Q: The target is an adenine-specific methyltransferase, with the sequence: MTPLKRARTARKWTLADVAARLAQLGDSIDSGNLSRVERGVQRASTTLAEKLSRVFDGEITEIHILYPERFTGASEAA

The starting nanobody, numbered sequentially along its chain, is: QVQLVESGGGLVQAEGSLRLSCLVSGDSSNFLSIGWYRQAPGKQREFVARILFGGLIQYADSVRGRFTISKDNSKKTLYLQMGSLQPEDTAVYYCRLVDLGIYWGQGTQVTVSS

In silico complex, binder last:
């Protein structure tokens, strides 16, 4: 499980909840794109990574979001 | 199931030192975040210090330079070494762990007398 997915799951937030918080920071992303970023199959932009870190109060960093593979092989099977 | 048990709180005079411990028990040795929060009477619970996945350490500005967070993986214990204590540090200190859920300990009282 990637750091981003762990952070969202721990808070019991949906992807829509995260997307709404990103929109308040001026980033409009649909749940499909957010899901791919969260699963590590699509790389976040540096701007998205910074805003995601702010959504989670710095408890995940931009490096956790940009390079999820560095934080164990945490990809979930399907 | 993760359980967190804090210890080491007590009464200490200003400029004194105290070391808090948090024993982590249960099925998880992994965490996204593990750290210390505190709540003074009549105030909201506030962040003190935490260790993030990958080893990055963060401190609240009010404690940076005075407090040191560390962890002993073999003992499954998180520590907070508190130095230069002031009456404003008086609070219940809570251990918090985040993995697939958010877990809190019961808290340990720290009282700093002037």
């Amino acid at each position: 499980m990637t750091p981003l997915k762990r952070a969202r799951t721990a808070r019991k937030w949906t992807l829509a909840d995260v997307a709404a918080r990103l929109a308040q920071l001026g980033d409009s992303i649909d749940s499909g794109n957010l899901s791919r970023v969260e699963r590590g199959v699509q790389r976040a932009s540096t701007t998205l990574a910074e805003k995601l870190s702010r959504v989670f109060d710095g408890e995940i960093t931009e490096i956790h979001i940009l390079y999820p593979e560095r934080f164990t092989g945490a990809s979930e099977a399907a | 199931q993760v359980q967190l048990v804090e210890s080491g709180g007590g009464l200490v005079q200003a400029e004194g030192s105290l070391r808090l411990s948090c024993l982590v028990s249960g099925d998880s040795s992994n965490f996204l975040s593990i750290g210390w929060y505190r709540q003074a009477p009549g105030k909201q619970r506030e962040f003190v210090a935490r260790i993030l996945f990958g080893g990055l350490i963060q401190y609240a500005d009010s404690v940076r330079g005075r407090f040191t967070i560390s962890k002993d993986n073999s003992k499954k214990t998180l520590y907070l070494q508190m130095g230069s204590l002031q009456p404003e540090d008086t609070a219940v200190y809570y251990c918090r762990l985040v993995d697939l859920g958010i877990y809190w300990g019961q808290g340990t009282q720290v009282t700093v007398s002037s």

A: All structures and binding effects here are computed predictions, with no experimental measurements behind them.

Q: The first round makes Gly54Arg in the nanobody's CDR2, where glycine only grazes the target's Phe71. What happens?

A: The replacement is predicted to be very harmful. Arg54 packs against Phe71 and hydrogen-bonds to the target's Arg70 backbone, but the nanobody's Phe53 loses its backbone hydrogen bond to target His64. A side chain here may distort the loop. The starting design remains the reference, the best so far.

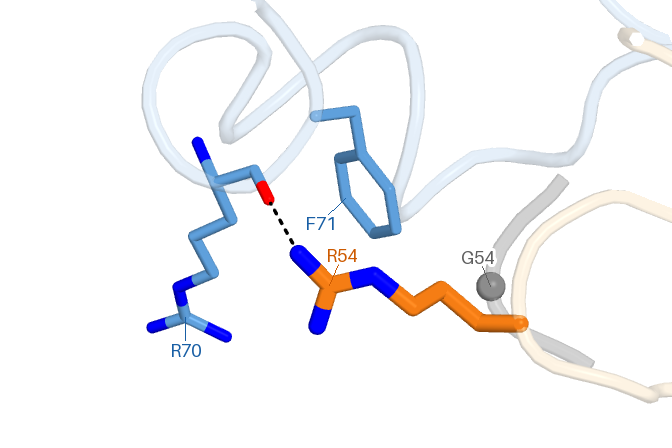
Gly54Arg near target Arg70 and Phe71, with the old side chain gray, the new one orange and target residues blue. Throughout, dashed lines are the polar contacts of just the one model drawn; the text follows the consensus of the predictions, so the two can differ.

Q: What about Gly101Arg in CDR3, where glycine brushes the target's Ala10?

A: This is predicted to be helpful and becomes the reference. Arg101 also just brushes Ala10, while neighbouring Leu100 now packs against the target's Arg6. Any benefit may be indirect, through the loop's position.

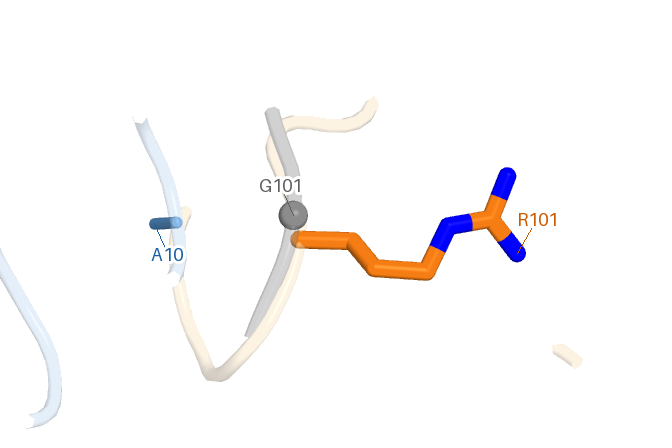
Gly101Arg beside target Ala10.

Q: Next come Phe53Trp in CDR2 and Val98Asn in CDR3. Phe53 has that backbone bond to target His64 and rests on Phe71; Val98 skims the target's Ala10 and Glu59.

A: The pair is predicted to be very harmful and is dropped. Trp53 keeps both contacts and Asn98 hydrogen-bonds to Glu59, but the nanobody's Arg50 loses its salt bridge to Glu59, and Leu100 leaves target Arg6. The new bond may be a poor trade for the salt bridge, though neither replacement is isolated.

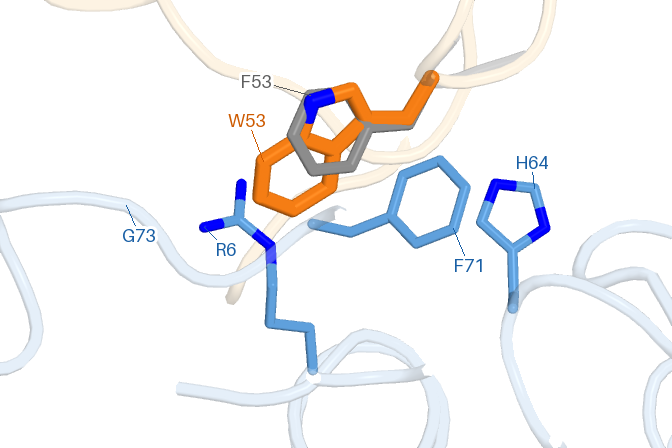
Phe53Trp among target Arg6, His64, Phe71 and Gly73.

Q: Suppose Phe53Gly removes the ring from target Phe71, while Ile102Arg changes a CDR3 residue lying against target Ala10?

A: Together they are predicted to be severely harmful, with no reliable binding pose. Lost hydrophobic packing at either position could be responsible. The reference stays.

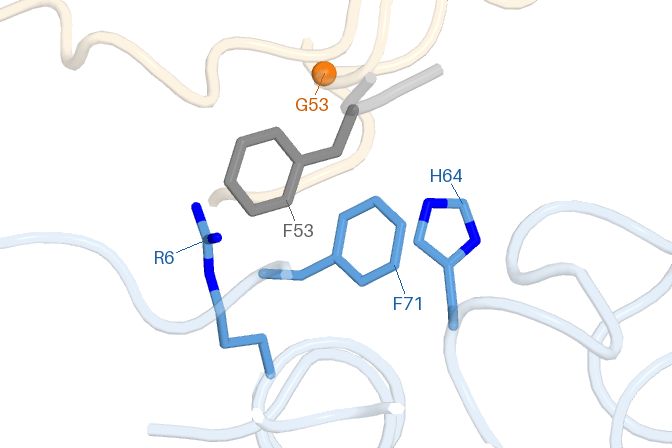
Phe53Gly, laid onto the earlier design's pose, with target Arg6, His64 and Phe71.

Q: How does Gly54Ser fare, at the glycine bordering target Phe71?

A: Even this small side chain is predicted to be very harmful, and it is discarded. Ser54 grazes target His64, and Phe53 gains packing on target Pro3 and His64. However, the nanobody's Leu32 leaves Pro3, its Leu52 leaves His64, and its Arg50 loses the salt bridge. Glycine may permit a backbone shape that seats the whole loop.

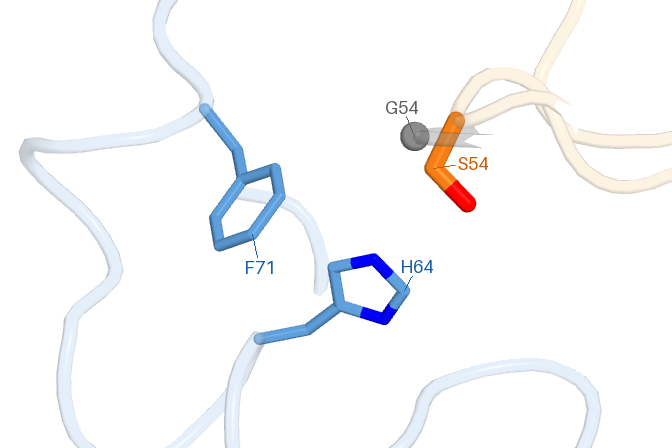
Gly54Ser near target His64 and Phe71.

Q: Take Phe31Arg in CDR1 with Leu52Phe in CDR2. Phe31 lightly touches target Arg6, and Leu52 packs against target Glu59 and His64.

A: This combination is predicted to be highly harmful and is not kept. No dependable pose emerges. Arg31 might repel Arg6, or a rigid ring might not fit the space leucine fills.

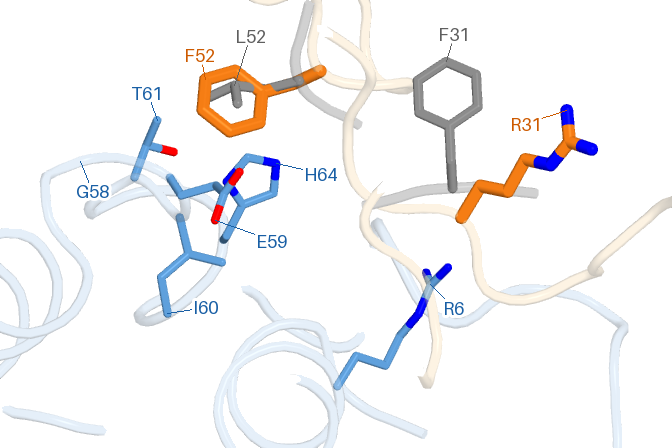
Leu52Phe and Phe31Arg, laid onto the earlier design's pose, with target Arg6, Glu59 and His64.

Q: And Leu52Phe with Leu100Gln? Leu52 sits against target Glu59 and His64, and Leu100 against target Met1 and Arg6.

A: Again the change is predicted to be very harmful, with the pose unresolved, so the reference holds. Phe52 is common to both rounds and therefore suspect, but it is never tested alone.

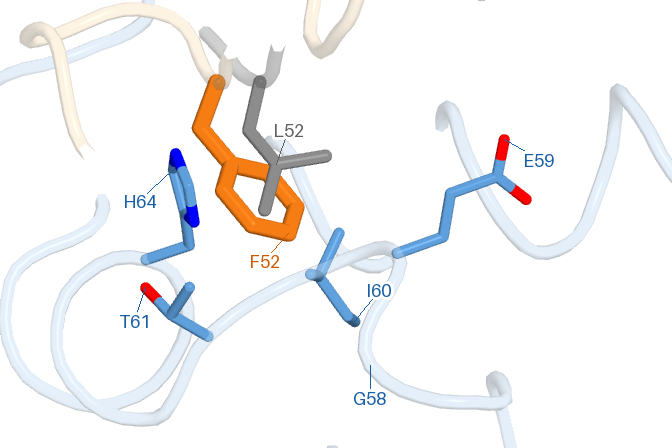
Leu52Phe near target Gly58, Glu59, Thr61 and His64.

Q: Now Phe53Leu joins Leu100Asp. The old residues contact the target at His64 and Phe71, and at Met1 and Arg6, respectively.

A: This pair is predicted to be helpful, giving a new reference. Leu53 keeps the backbone bond and packs against target Pro3, His64 and Phe71. Asp100 merely skims target Ala10, while the nanobody's Asn30 gains a backbone hydrogen bond to Arg6. Leucine may nestle better than a flat ring, and aspartate may suit the positively charged target helix, but the credit cannot be divided.

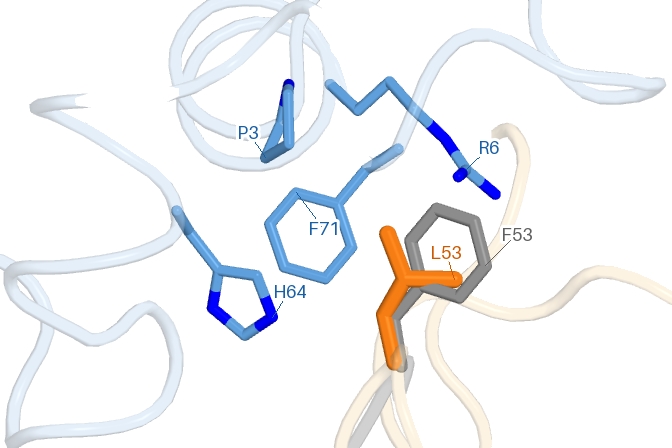
Phe53Leu among target Pro3, Arg6, His64 and Phe71.

Q: What follows from Ser28Ala and Arg101Gly? Ser28 in CDR1 has no lasting target contact, and Arg101 brushes target Ala10.

A: They are predicted to be harmless, with no clear gain, so the reference keeps Ser28 and Arg101. Ala28 makes no steady contact, Gly101 still brushes Ala10, and Ile102 gains packing on target Arg11. The arginine at 101 seems dispensable in this setting.

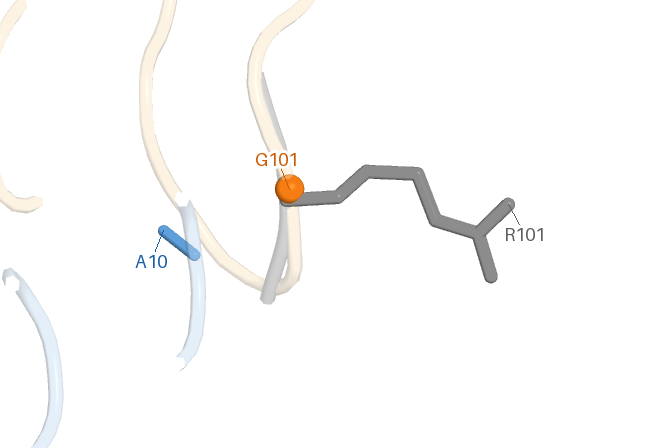
Arg101Gly beside target Ala10.

Q: Consider Arg50Lys in CDR2. Arg50 hydrogen-bonds to the target's Asp57 backbone, and both packs and forms a salt bridge with Glu59.

A: Although it preserves the charge, the replacement is predicted to be very harmful and is rejected. Lys50 barely reaches target Asp57, Gly58 and Glu59. Val98 gains packing on Glu59, but Leu52 leaves target His64. Arginine's longer reach and forked tip probably let it hold two partners at once.

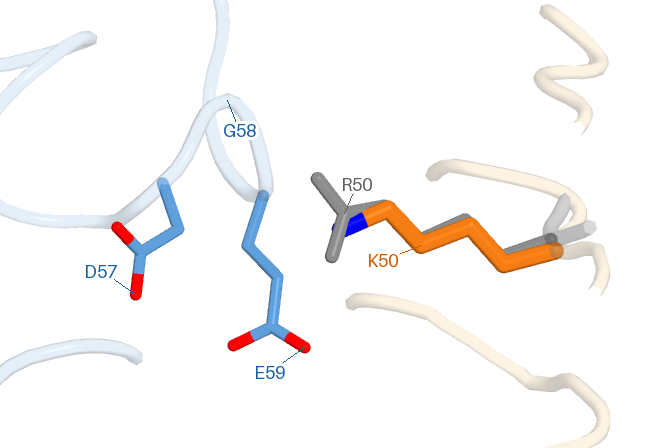
Arg50Lys facing target Asp57, Gly58 and Glu59.

Q: What of Leu32Phe with Asp100Thr? Leu32 in CDR1 nestles among target Pro3, Arg6, Ala7 and Ile60, while Asp100 skims Ala10.

A: The two are predicted to be strongly harmful, and neither is retained. Phe32 keeps those partners and adds Glu59; Thr100 grazes target Thr9 and Ala10. The contacts do not explain the decline, though crowding or the lost negative charge might.

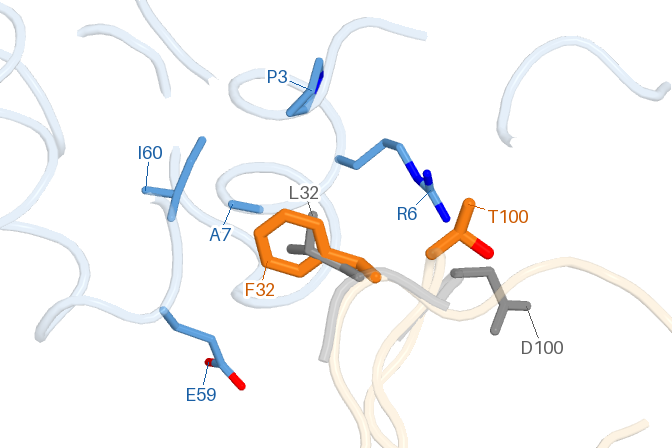
Leu32Phe and Asp100Thr, with target Pro3, Arg6, Ala7, Glu59 and Ile60.

Q: Then come Leu52Tyr and Leu53Phe. Leu52 lies on target Glu59 and His64, and Leu53 on Pro3, His64 and Phe71.

A: This is predicted to be very harmful, leaving no trustworthy pose and the reference unchanged. Earlier designs accommodate Phe53, so suspicion falls mainly on another aromatic ring at 52.

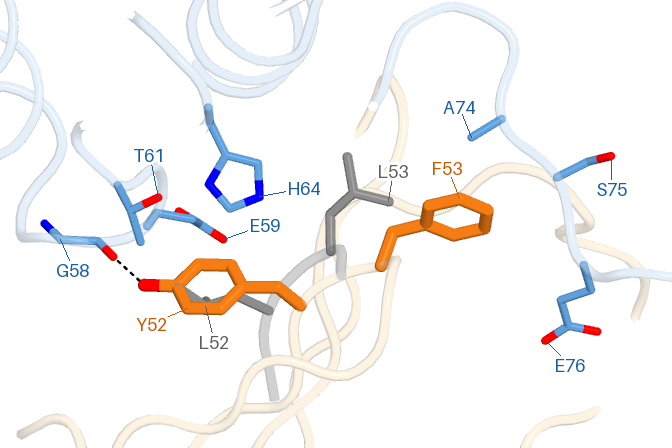
Leu53Phe and Leu52Tyr near target Glu59, Thr61, His64 and Ala74.

Q: How about Phe31Trp and Ser33Asp in CDR1? Phe31 grazes target Arg6, and Ser33 packs against and hydrogen-bonds to target Glu59.

A: The pairing is predicted to be severely harmful and is set aside, with no convincing pose. Aspartate would put a negative charge beside Glu59, a plausible source of repulsion, though tryptophan's bulk could also contribute.

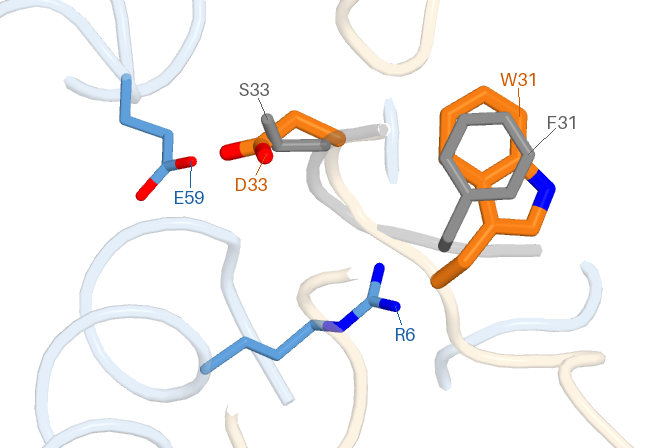
Ser33Asp and Phe31Trp, laid onto the earlier design's pose, with target Arg6 and Glu59.

Q: Another round combines Leu52Arg, at the contact with target Glu59 and His64, and Val98Asn, at the fringe of target Ala10 and Glu59.

A: It is predicted to be harmful, though less drastically, and the reference stands. Arg52 hydrogen-bonds to the target's Gly58 backbone and packs on Glu59 and Thr61, but no longer on His64. Asn98 makes only glancing contacts. The nanobody's Gln58 loses its own bond to Gly58, and Ile102 leaves Ala10. Arginine may simply take over an existing bond while giving up useful packing.

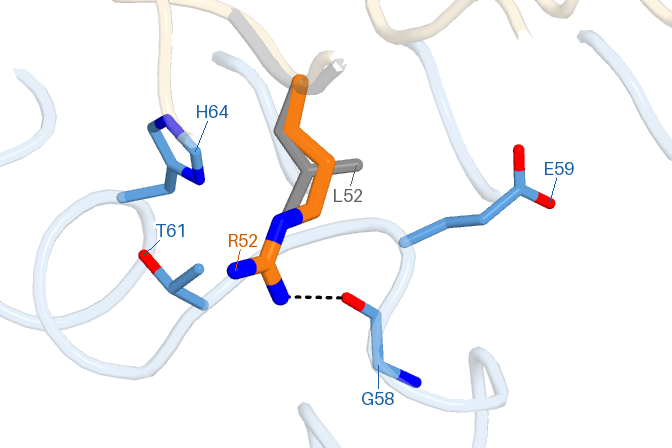
Leu52Arg near target Gly58, Glu59, Thr61 and His64.

Q: What happens with Arg50Tyr and Val98Trp? Arg50 holds target Asp57 and Glu59, while Val98 lightly meets Ala10 and Glu59.

A: These replacements are predicted to be very harmful and are dropped. The nanobody cannot be placed with confidence. Tyrosine cannot form the salt bridge, and tryptophan may overfill the space near Glu59.

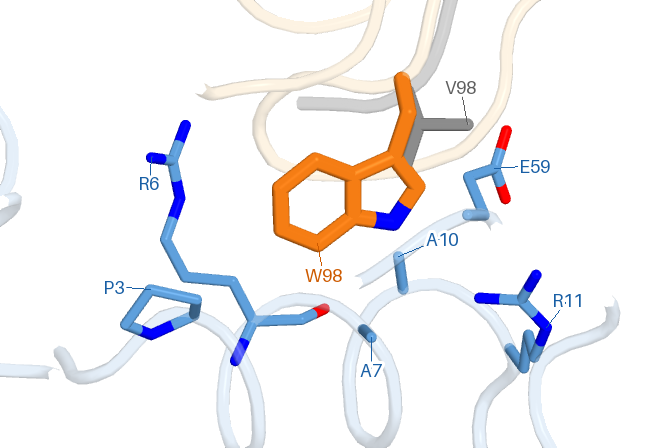
Val98Trp, laid onto the earlier design's pose, with target Arg6, Ala10, Arg11 and Glu59.

Q: Now Ser28Ala comes with Asp99Leu. Ser28 has no steady target contact, and Asp99 in CDR3 forms a salt bridge with target Arg6.

A: The pair is predicted to be helpful and becomes the reference. Ala28 still has no steady partner, Leu99 just touches target Arg6 and Ala10, and Ile102 loses its packing on Ala10. These contacts do not account for the gain. Ala28's earlier appearance in a neutral pair hints that Leu99 matters more, without proving it.

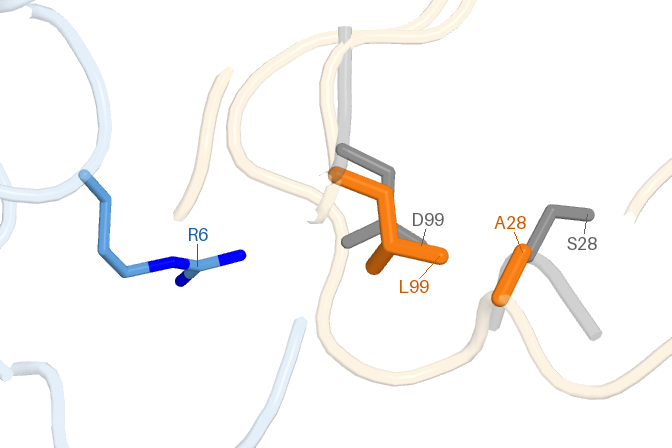
Asp99Leu and Ser28Ala, with target Arg6.

Q: What does Gly54Leu do, where glycine skirts target Phe71?

A: It is predicted to be very harmful, so glycine stays. Leu54 packs against Phe71, but Leu53 loses its backbone bond to target His64. With arginine, serine and leucine all faring poorly, the loop probably needs glycine's backbone freedom.

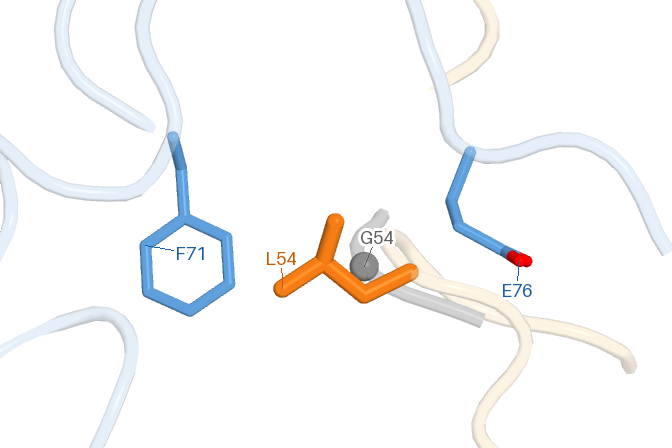
Gly54Leu near target Phe71 and Glu76.

Q: And Arg96Tyr with Val98Lys in CDR3? Arg96 forms a salt bridge with target Glu59 but lies near the like-charged Arg11; Val98 skims Ala10 and Glu59.

A: This change is predicted to be highly harmful, with no credible pose, and is not kept. Tyrosine removes a salt bridge, and lysine may bring its own charge near Arg11; either could matter.

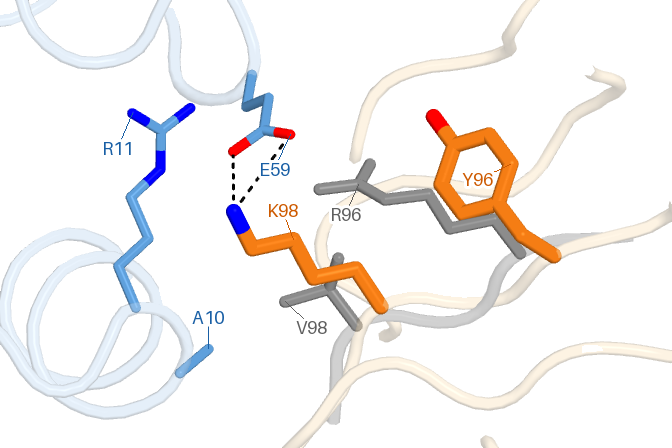
Val98Lys and Arg96Tyr, with target Ala10, Arg11 and Glu59.

Q: Which design is best overall?

A: The one carrying Ser28Ala, Phe53Leu, Asp99Leu, Leu100Asp and Gly101Arg. It is predicted to be far better than the start, with a confidently modelled interface. Its sequence is: QVQLVESGGGLVQAEGSLRLSCLVSGDASNFLSIGWYRQAPGKQREFVARILLGGLIQYADSVRGRFTISKDNSKKTLYLQMGSLQPEDTAVYYCRLVLDRIYWGQGTQVTVSS

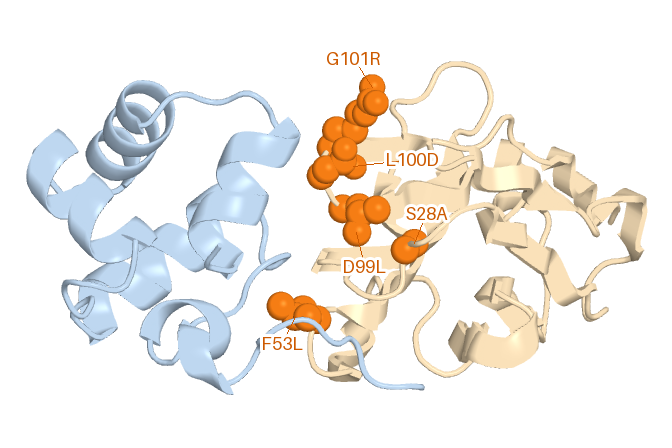
The whole final complex, with the target pale blue, the nanobody pale orange and side chains that differ from the start as orange spheres.

Q: What does this target want from a binder?

A: The predictions favor surrounding the target's Glu59 with two arginines, at nanobody positions 50 and 96, and a small hydrogen-bonding serine at 33. Backbone hydrogen bonds complete the polar network: nanobody Arg50 to target Asp57, Gln58 to Gly58, Leu53 to His64, and Asn30 to Arg6.

For packing, they favor leucines: Leu32 against target Pro3, Arg6, Ala7 and Ile60, Leu52 against Glu59 and His64, and Leu53 against Pro3, His64 and Phe71. Nanobody positions 99 to 101 touch the target lightly and offer room for change.

They most clearly disfavor lysine at 50 and replacing Gly54. Evidence from paired replacements also cautions against aromatic rings at 32 or 52, an acid at 33, and changes to Arg96 or Val98. New contacts tend not to pay when they disturb the network around target Glu59 and His64.